The target was a DUF3906 domain-containing protein from Bacillales.

Target sequence: MQRFLFEYEIISSGISREHSIVAKDEADAKNVAVERIADMEFTDVEDIKLGRLVKAIELKDTYYECEGCT

Starting nanobody (VHH) sequence: QVQLVESGGGLVQAGDSLRLSCAASGRTDSLYALGWFRQAPGKERERVASIYWEDDETDYADSVKGRFTISRDNAKRTLYLQMNTLKPEDTAVYYCAASDEDGVRYWGQGTQVTVSS

A model of the two together, with the target as the first chain:
């Protein structure tokens, strides 16, 4: 599983933003991203232009002592 | 859970103005955007206007640009839609909506706006 950070543009307004998706690969992330972003933005999937992949971070079952502890 | 309650709908004549309000309550700290949708009889629900929770950036449907203004009052957690120069084709049930970062949408019960010629 990886975290994929995508740029996107809302075609009708010209607004550009970023959103991350956790998925097994980039193809699955792209499928989920457009629909989720359209729902977030109150628009249709045709109004979302998914842009470049900014980064992908592998989410391994890595032991962390404490993330967010005091 | 986010709860949305609309008010301010009614019967008006073409050319009139009307202001809709939407009170937001519950867990509003994870919201992404707020908006107004409308649905006329026999038509699909359509987006009218939206505003981002964090930075107040707005967007409007072409059919209402220059006539409608979306705004919000952070202190009162209230969303507004100022509708000027109303037309019979603006007749619909108007819904307040919110979205969160996971793409979940929340809806109010709707308020009827009727514009007679």
């Amino acid at each position: 599983m990886q975290r994929f950070l995508f740029e996107y543009e809302i075609i009708s307004s010209g607004i550009s933003r970023e959103h991350s998706i956790v998925a097994k690969d980039e193809a699955d992330a792209k499928n989920v991203a457009v629909e989720r972003i359209a729902d977030m933005e109150f628009t249709d999937v045709e109004d979302i232009k998914l842009g470049r992949l900014v980064k992908a971070i592998e989410l391994k079952d890595t032991y962390y002592e404490c993330e967010g502890c005091t | 859970q986010v709860q949305l309650v609309e008010s301010g709908g009614g019967l008006v004549q073409a050319g009139d103005s009307l202001r809709l309000s939407c009170a937001a309550s519950g867990r509003t700290d994870s919201l992404y955007a707020l908006g107004w949708f409308r649905q006329a009889p026999g038509k699909e629900r359509e987006r009218v206007a939206s505003i981002y929770w964090e930075d107040d950036e707005t967007d409007y449907a072409d059919s209402v640009k220059g006539r409608f203004t979306i705004s919000r009052d952070n202190a009162k957690r209230t969303l507004y839609l100022q509708m000027n120069t109303l037309k019979p084709e603006d007749t619909a049930v108007y819904y307040c909506a919110a979205s969160d970062e996971d793409g979940v949408r929340y809806w109010g019960q709707g308020t009827q706006v009727t514009v007679s010629s």

All structures and binding effects described here were predicted by computation, and none was measured.

Trial 1 made the swap S99→T in the binder's CDR3 and was predicted to weaken binding. S99 had hydrogen-bonded to the backbone of target M40 while resting against M40 and F42. The threonine variant could not be placed reliably on the target. Threonine keeps the hydroxyl, so its extra methyl group may have crowded a tight site.

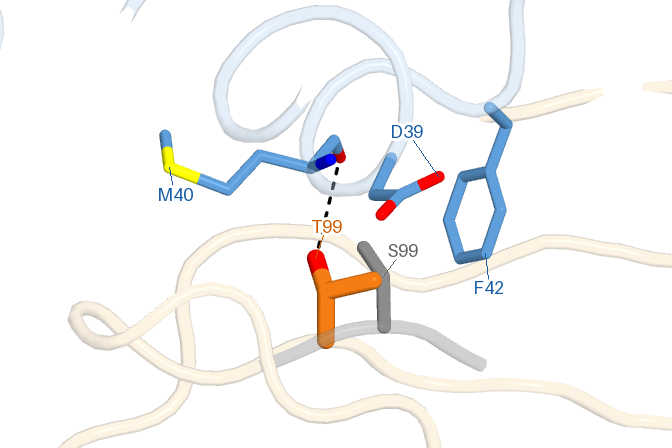
S99→T near target D39, M40 and F42, with the old side chain in gray, the new one in orange and target residues in blue. Throughout, dashed lines are the polar contacts of just the one model drawn; only those that persist from model to model count as bonds in the text.

In trial 2, the CDR2 swap Y52→H was predicted to weaken binding. Y52 had lain against target I15, R17 and E41 and formed a hydrogen bond with E41. No dependable pose emerged with histidine, whose shorter side chain may have been unable to span those residues.

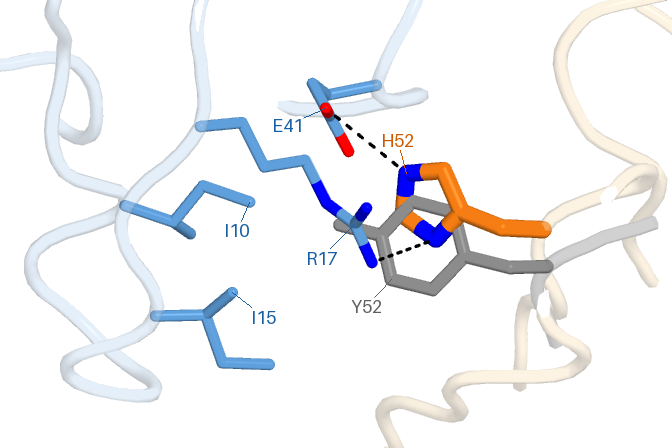
Y52→H beside target I10, I15, R17 and E41.

S99→K, in trial 3, was predicted to weaken binding, so the starting design stayed in place. The variant's position on the target was uncertain. A long, charged lysine was probably a poor fit where the small serine had met target M40 and F42, both nonpolar side chains.

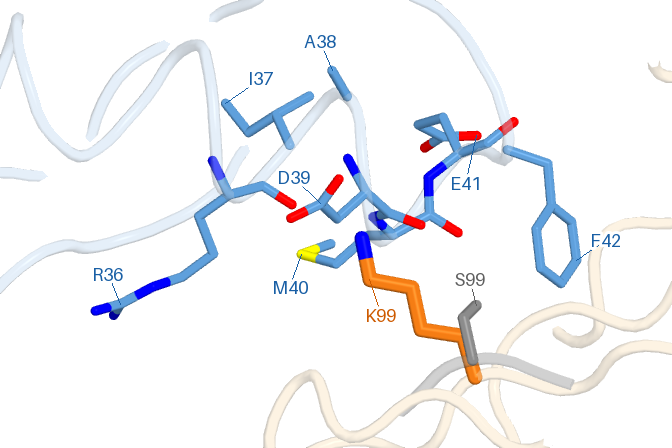
S99→K laid onto the earlier design's pose, with target R36 through F42.

Trial 4 shortened an acidic CDR2 side chain with E54→D, which was predicted to strengthen binding. Neither residue held a steady contact with the target at this stage, so direct contacts did not explain the gain. The variant became the best design so far, and D54 was carried forward.

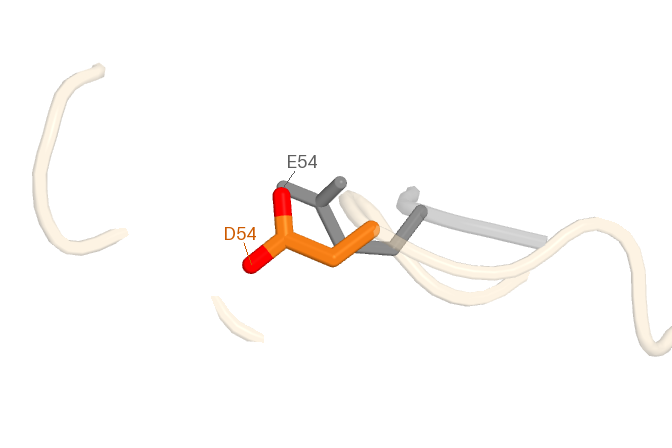
E54→D, with no target residue close enough to be drawn.

Trial 5 combined A33→V + S99→P + G103→Y and was predicted to weaken binding greatly. A33 in CDR1 had contacted target F42, while G103 in CDR3 had only grazed target R36, D39 and M40. The variant yielded no reliable complex. Proline lacks the serine hydroxyl and constrains the loop, and tyrosine adds considerable bulk, but the loss could not be assigned to any one swap.

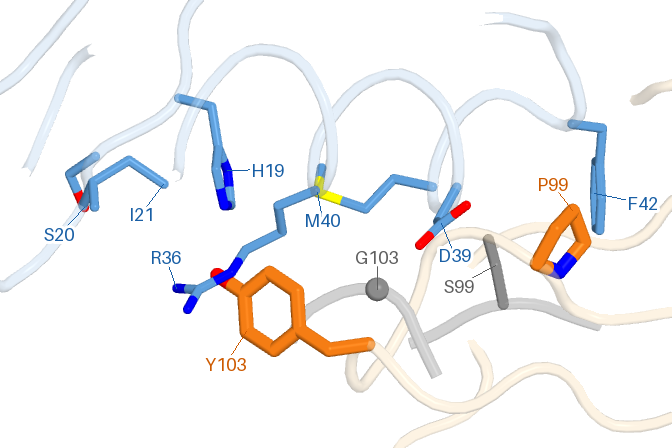
S99→P and G103→Y laid onto the earlier pose, near target H19, R36, D39, M40 and F42.

The CDR3 swaps of trial 6, S99→M + E101→L + D102→Y, were predicted to weaken binding sharply. Beforehand, S99 had bonded to the target M40 backbone, E101 had made a backbone hydrogen bond to target H19, and D102 had brushed target R36. The new contacts could not be established. Replacing three polar residues with largely hydrophobic ones may have changed how the loop sat.

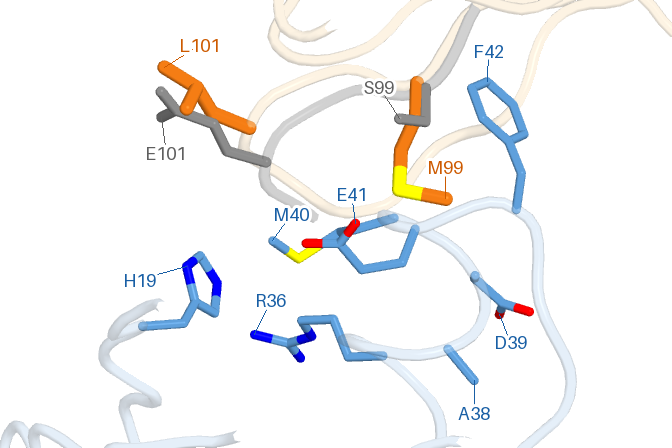
S99→M and E101→L laid onto the earlier pose, near target H19, R36, M40 and F42.

In trial 7, D100→E in CDR3 was predicted to weaken binding by a large margin. Both side chains made only glancing contact with target M40. Elsewhere, binder E57 lost its packing against target I15, while binder R47 gained packing and a backbone hydrogen bond at target F42. These mixed changes did not account for so large a loss.

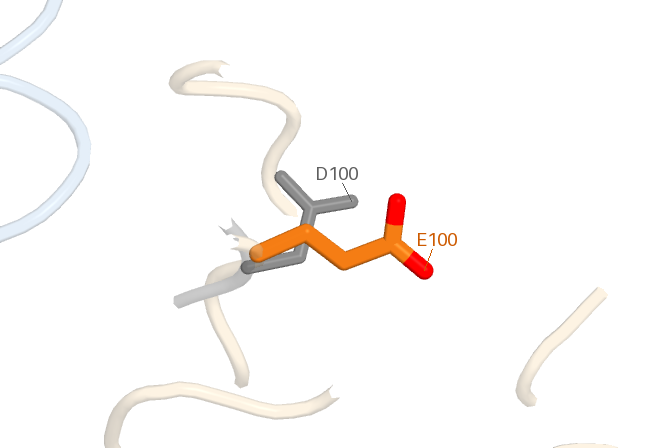
D100→E, with no target residue near enough to be shown.

Trial 8 introduced Y52→L and was predicted to weaken binding severely. In the best design so far, the tyrosine lay against target R17 and E41 and hydrogen-bonded to E41. With leucine, the binding arrangement was unresolved. Leucine has neither a flat ring nor a hydroxyl, suggesting that hydrophobic bulk alone did not suit these charged neighbours.

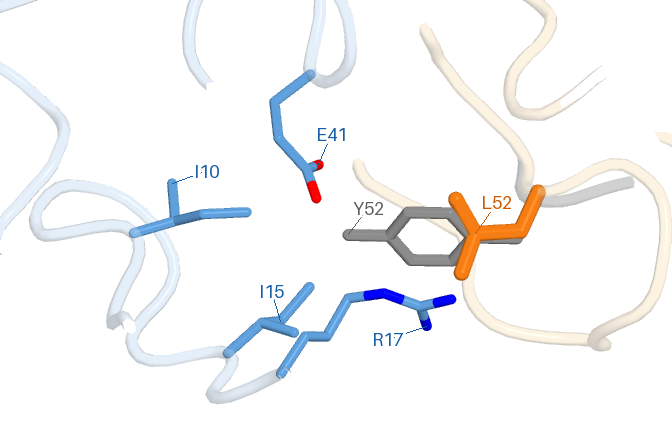
Y52→L laid onto the earlier pose, beside target I10, I15, R17 and E41.

G103→L, tested in trial 9, was predicted to weaken binding greatly. The glycine had made only light contact with target R36, D39 and M40, yet the leucine variant had no trustworthy pose. This CDR3 position may have had little room for a side chain, or may have needed a backbone shape that glycine adopts easily.

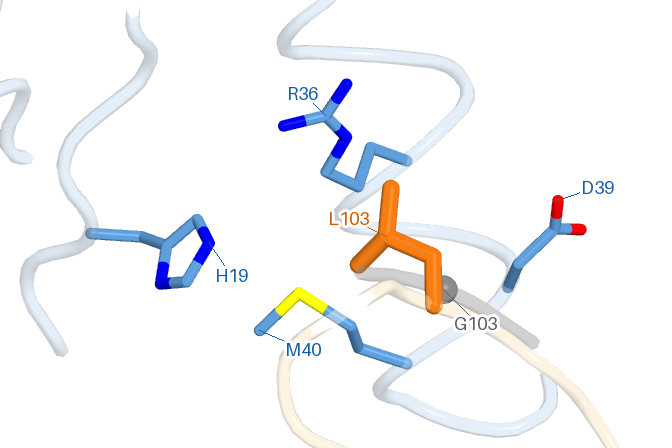
G103→L laid onto the earlier pose, near target H19, R36, D39 and M40.

Trial 10 made the CDR2 swap D55→M, which was predicted to weaken binding. D55 had formed a salt bridge with target R17, whereas methionine only skimmed that residue. Binder E57 also lost its contact with target I15. Removing a negative charge beside the arginine was the likeliest cause.

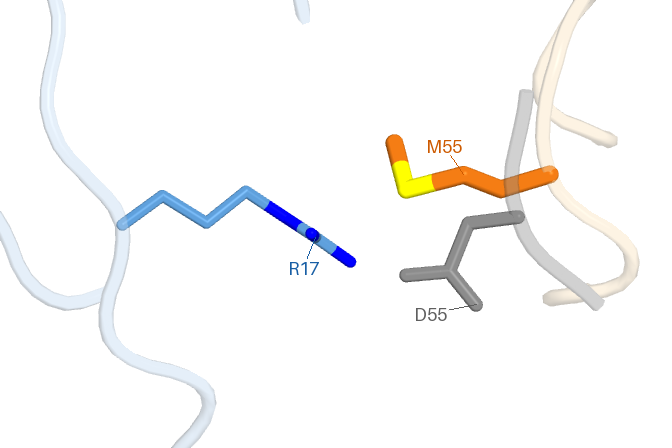
D55→M beside target R17.

In trial 11, Y52→Q + E57→I + R105→M was predicted to weaken binding markedly. R105 in CDR3 had hydrogen-bonded to the backbone of target A38, D39 and T43, lain against D39 and F42, and formed a salt bridge with D39. In CDR2, Y52 had engaged target R17 and E41, and E57 had touched target I15. The variant could not be positioned with confidence. Methionine cannot reproduce arginine's polar bonds, although its effect was not separated from those of the other swaps.

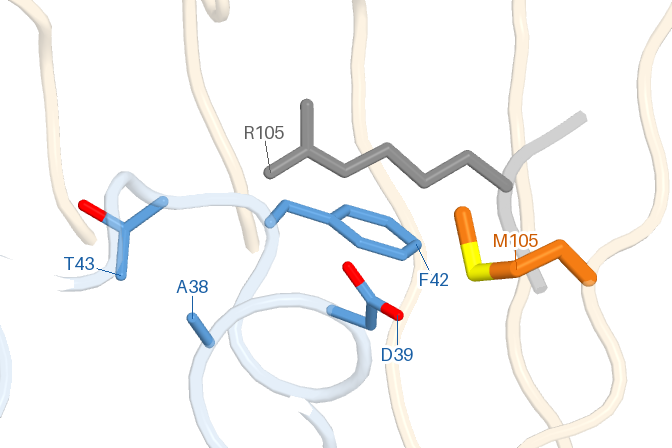
R105→M near target A38, D39, F42 and T43.

Trial 12 joined Y32→H + Y52→F + E101→Y and was predicted to weaken binding greatly. Y32 in CDR1 had hydrogen-bonded to target Y8, R17 and E41 and rested on M40, while E101 had made its backbone bond to target H19. No reliable structure showed what replaced these contacts. Phenylalanine lacks the hydroxyl with which Y52 could bond to target E41, a plausible contributor that this combination did not isolate.

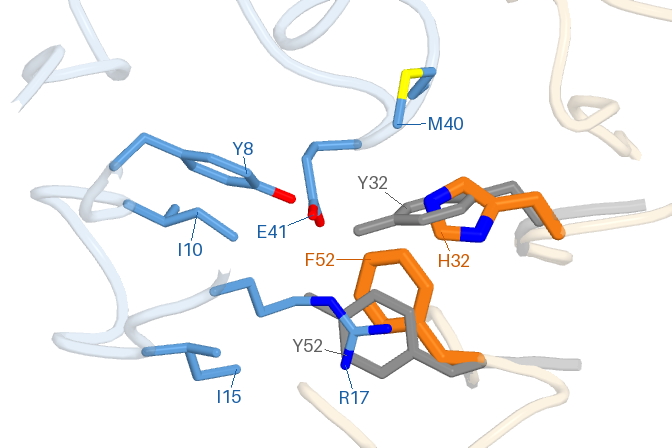
Y52→F and Y32→H laid onto the earlier pose, near target Y8, I15, R17, M40 and E41.

Trial 13 repeated S99→T, now with D54 present, and the swap was predicted to weaken binding sharply. The serine's contacts with target M40 and F42 again gave way to an uncertain pose. A loss in both backgrounds supported the inference that the site had little tolerance for a branched side chain.

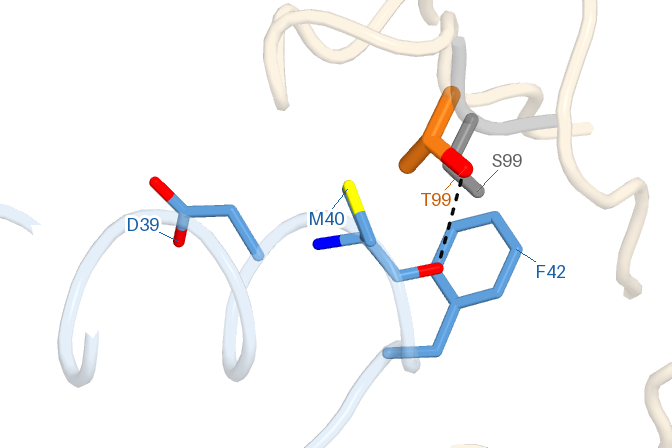
S99→T beside target D39, M40 and F42.

In trial 14, A33→V + S50→M + V104→T was predicted to strengthen binding. V33 kept the alanine's contact with target F42, and M50 in CDR2 packed against that residue where serine had scarcely reached it. Position 104 in CDR3 had no steady target contact before or after. Elsewhere, binder R47 gained hydrogen bonds to the backbone of target E41 and F42, and binder E57 exchanged its contact with target I15 for a salt bridge with R17. The hydrogen bonds from binder Y32 to target E41 and from binder E101 to target H19 were lost.

Fuller hydrophobic enclosure of target F42 was a reasonable explanation, though no single swap could be credited. All three were carried forward with D54 in the best design so far.

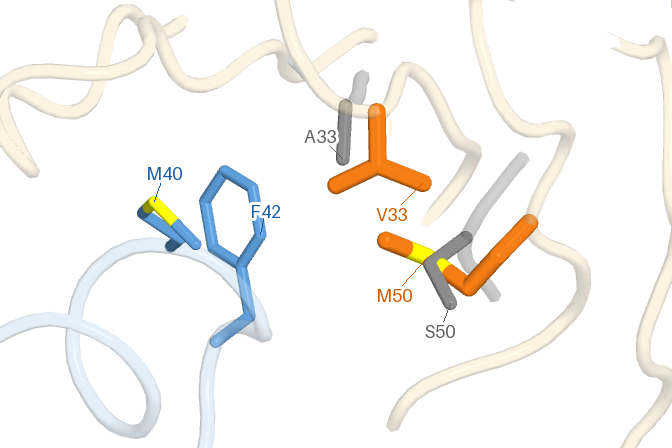
A33→V and S50→M beside target M40 and F42.

Trial 15 removed a CDR3 charge with E101→Q and was predicted to leave binding essentially unchanged. The glutamate had lightly touched target H19, R36, M40, C66 and E67, whereas glutamine settled against target G68. Neither the charge nor the new contact appeared to matter much on balance, and E101 was retained.

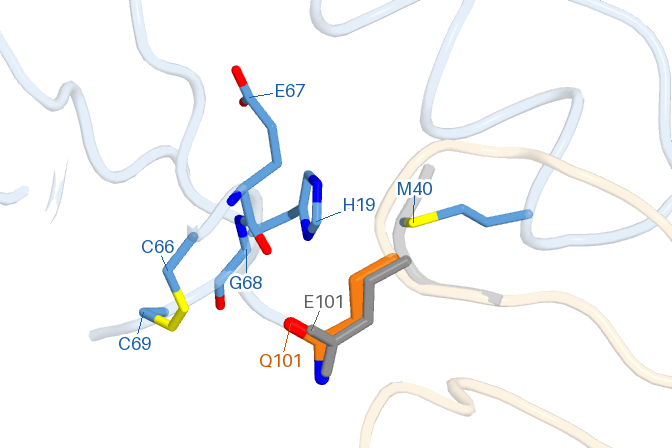
E101→Q near target H19, M40 and C66 through C69.

Y32→H, made alone in trial 16, was predicted to strengthen binding. Histidine preserved the tyrosine's hydrogen bond to target Y8 and its packing against M40, and restored a hydrogen bond to target E41. The smaller ring, with two nitrogens, may have been better placed to reach both partners. H32 was kept in the best design so far. Its presence in trial 12 showed that a swap from an unfavorable combination could still help in another context.

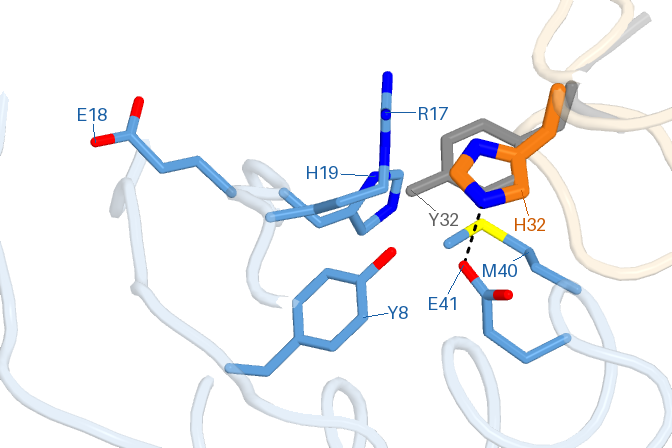
Y32→H near target Y8, R17, H19, M40 and E41.

Trial 17 altered CDR3 with A97→P + S99→G + D100→K and was predicted to weaken binding greatly. P97 still packed against target F42 as alanine had, and K100, like the aspartate, only grazed target M40. G99 lost the serine's hydrogen bond to the M40 backbone and kept just faint contact with M40 and F42. That was the clearest change in contacts, but the proline's rigidity or the charge reversal could also have contributed. None of these swaps was kept.

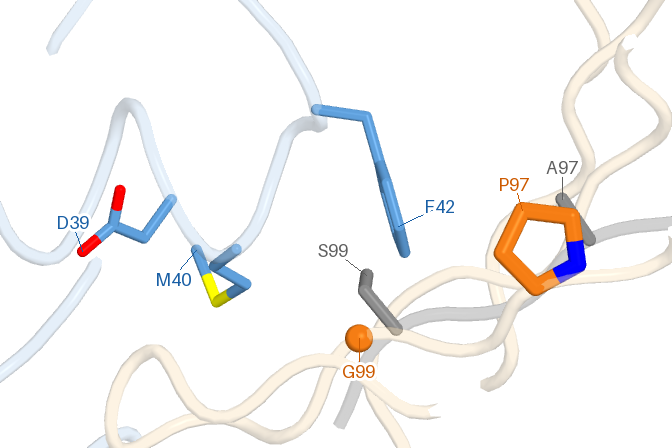
S99→G and A97→P beside target D39, M40 and F42.

The best design overall came from trial 16 and carried Y32→H + A33→V + S50→M + E54→D + V104→T. Together, these swaps were predicted to strengthen binding greatly over the start, and the interface was modelled with confidence.

Final nanobody sequence: QVQLVESGGGLVQAGDSLRLSCAASGRTDSLHVLGWFRQAPGKERERVAMIYWDDDETDYADSVKGRFTISRDNAKRTLYLQMNTLKPEDTAVYYCAASDEDGTRYWGQGTQVTVSS

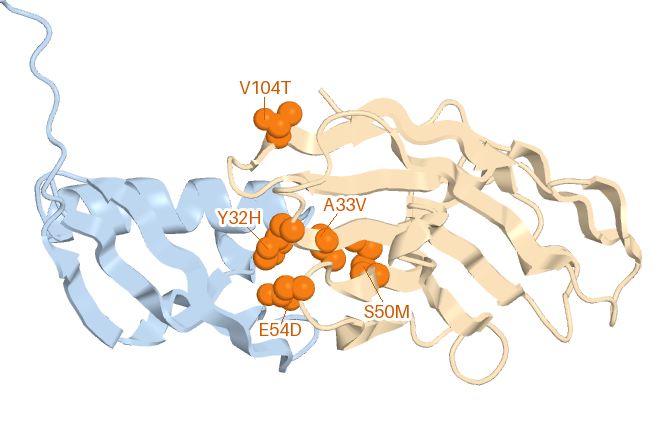
The whole final complex, with the target in pale blue, the binder in pale orange and side chains that differ from the start as orange spheres.

The predictions favored a binder that surrounded target F42 with nonpolar surface and hydrogen-bonded to the backbone around it. In the final design, binder V33, F37, M50, A97 and W107 supplied that surface. Binder R47, S99 and R105 bonded to the target backbone between A38 and T43, with R105 also pairing with target D39.

Beside this patch, the predictions favored rings able to form hydrogen bonds: histidine at binder position 32 for target Y8 and E41, and tyrosine at 52 for target E41, with packing against I15 and R17. Acidic side chains suited target R17, which formed salt bridges with binder D54, D55 and E57 in the final model, although D54 had shown no such contact when introduced.

The predictions argued against replacing binder S99 or Y52, since every variant that did so fared worse, whether the swap came alone or with others. They also disfavored a bulky residue in place of G103, a hydrophobic one in place of D55, and even the lengthening of D100 to glutamate. Overall, they favored keeping the small CDR3 residues near target M40, close hydrophobic packing around target F42, and negative charge facing target R17.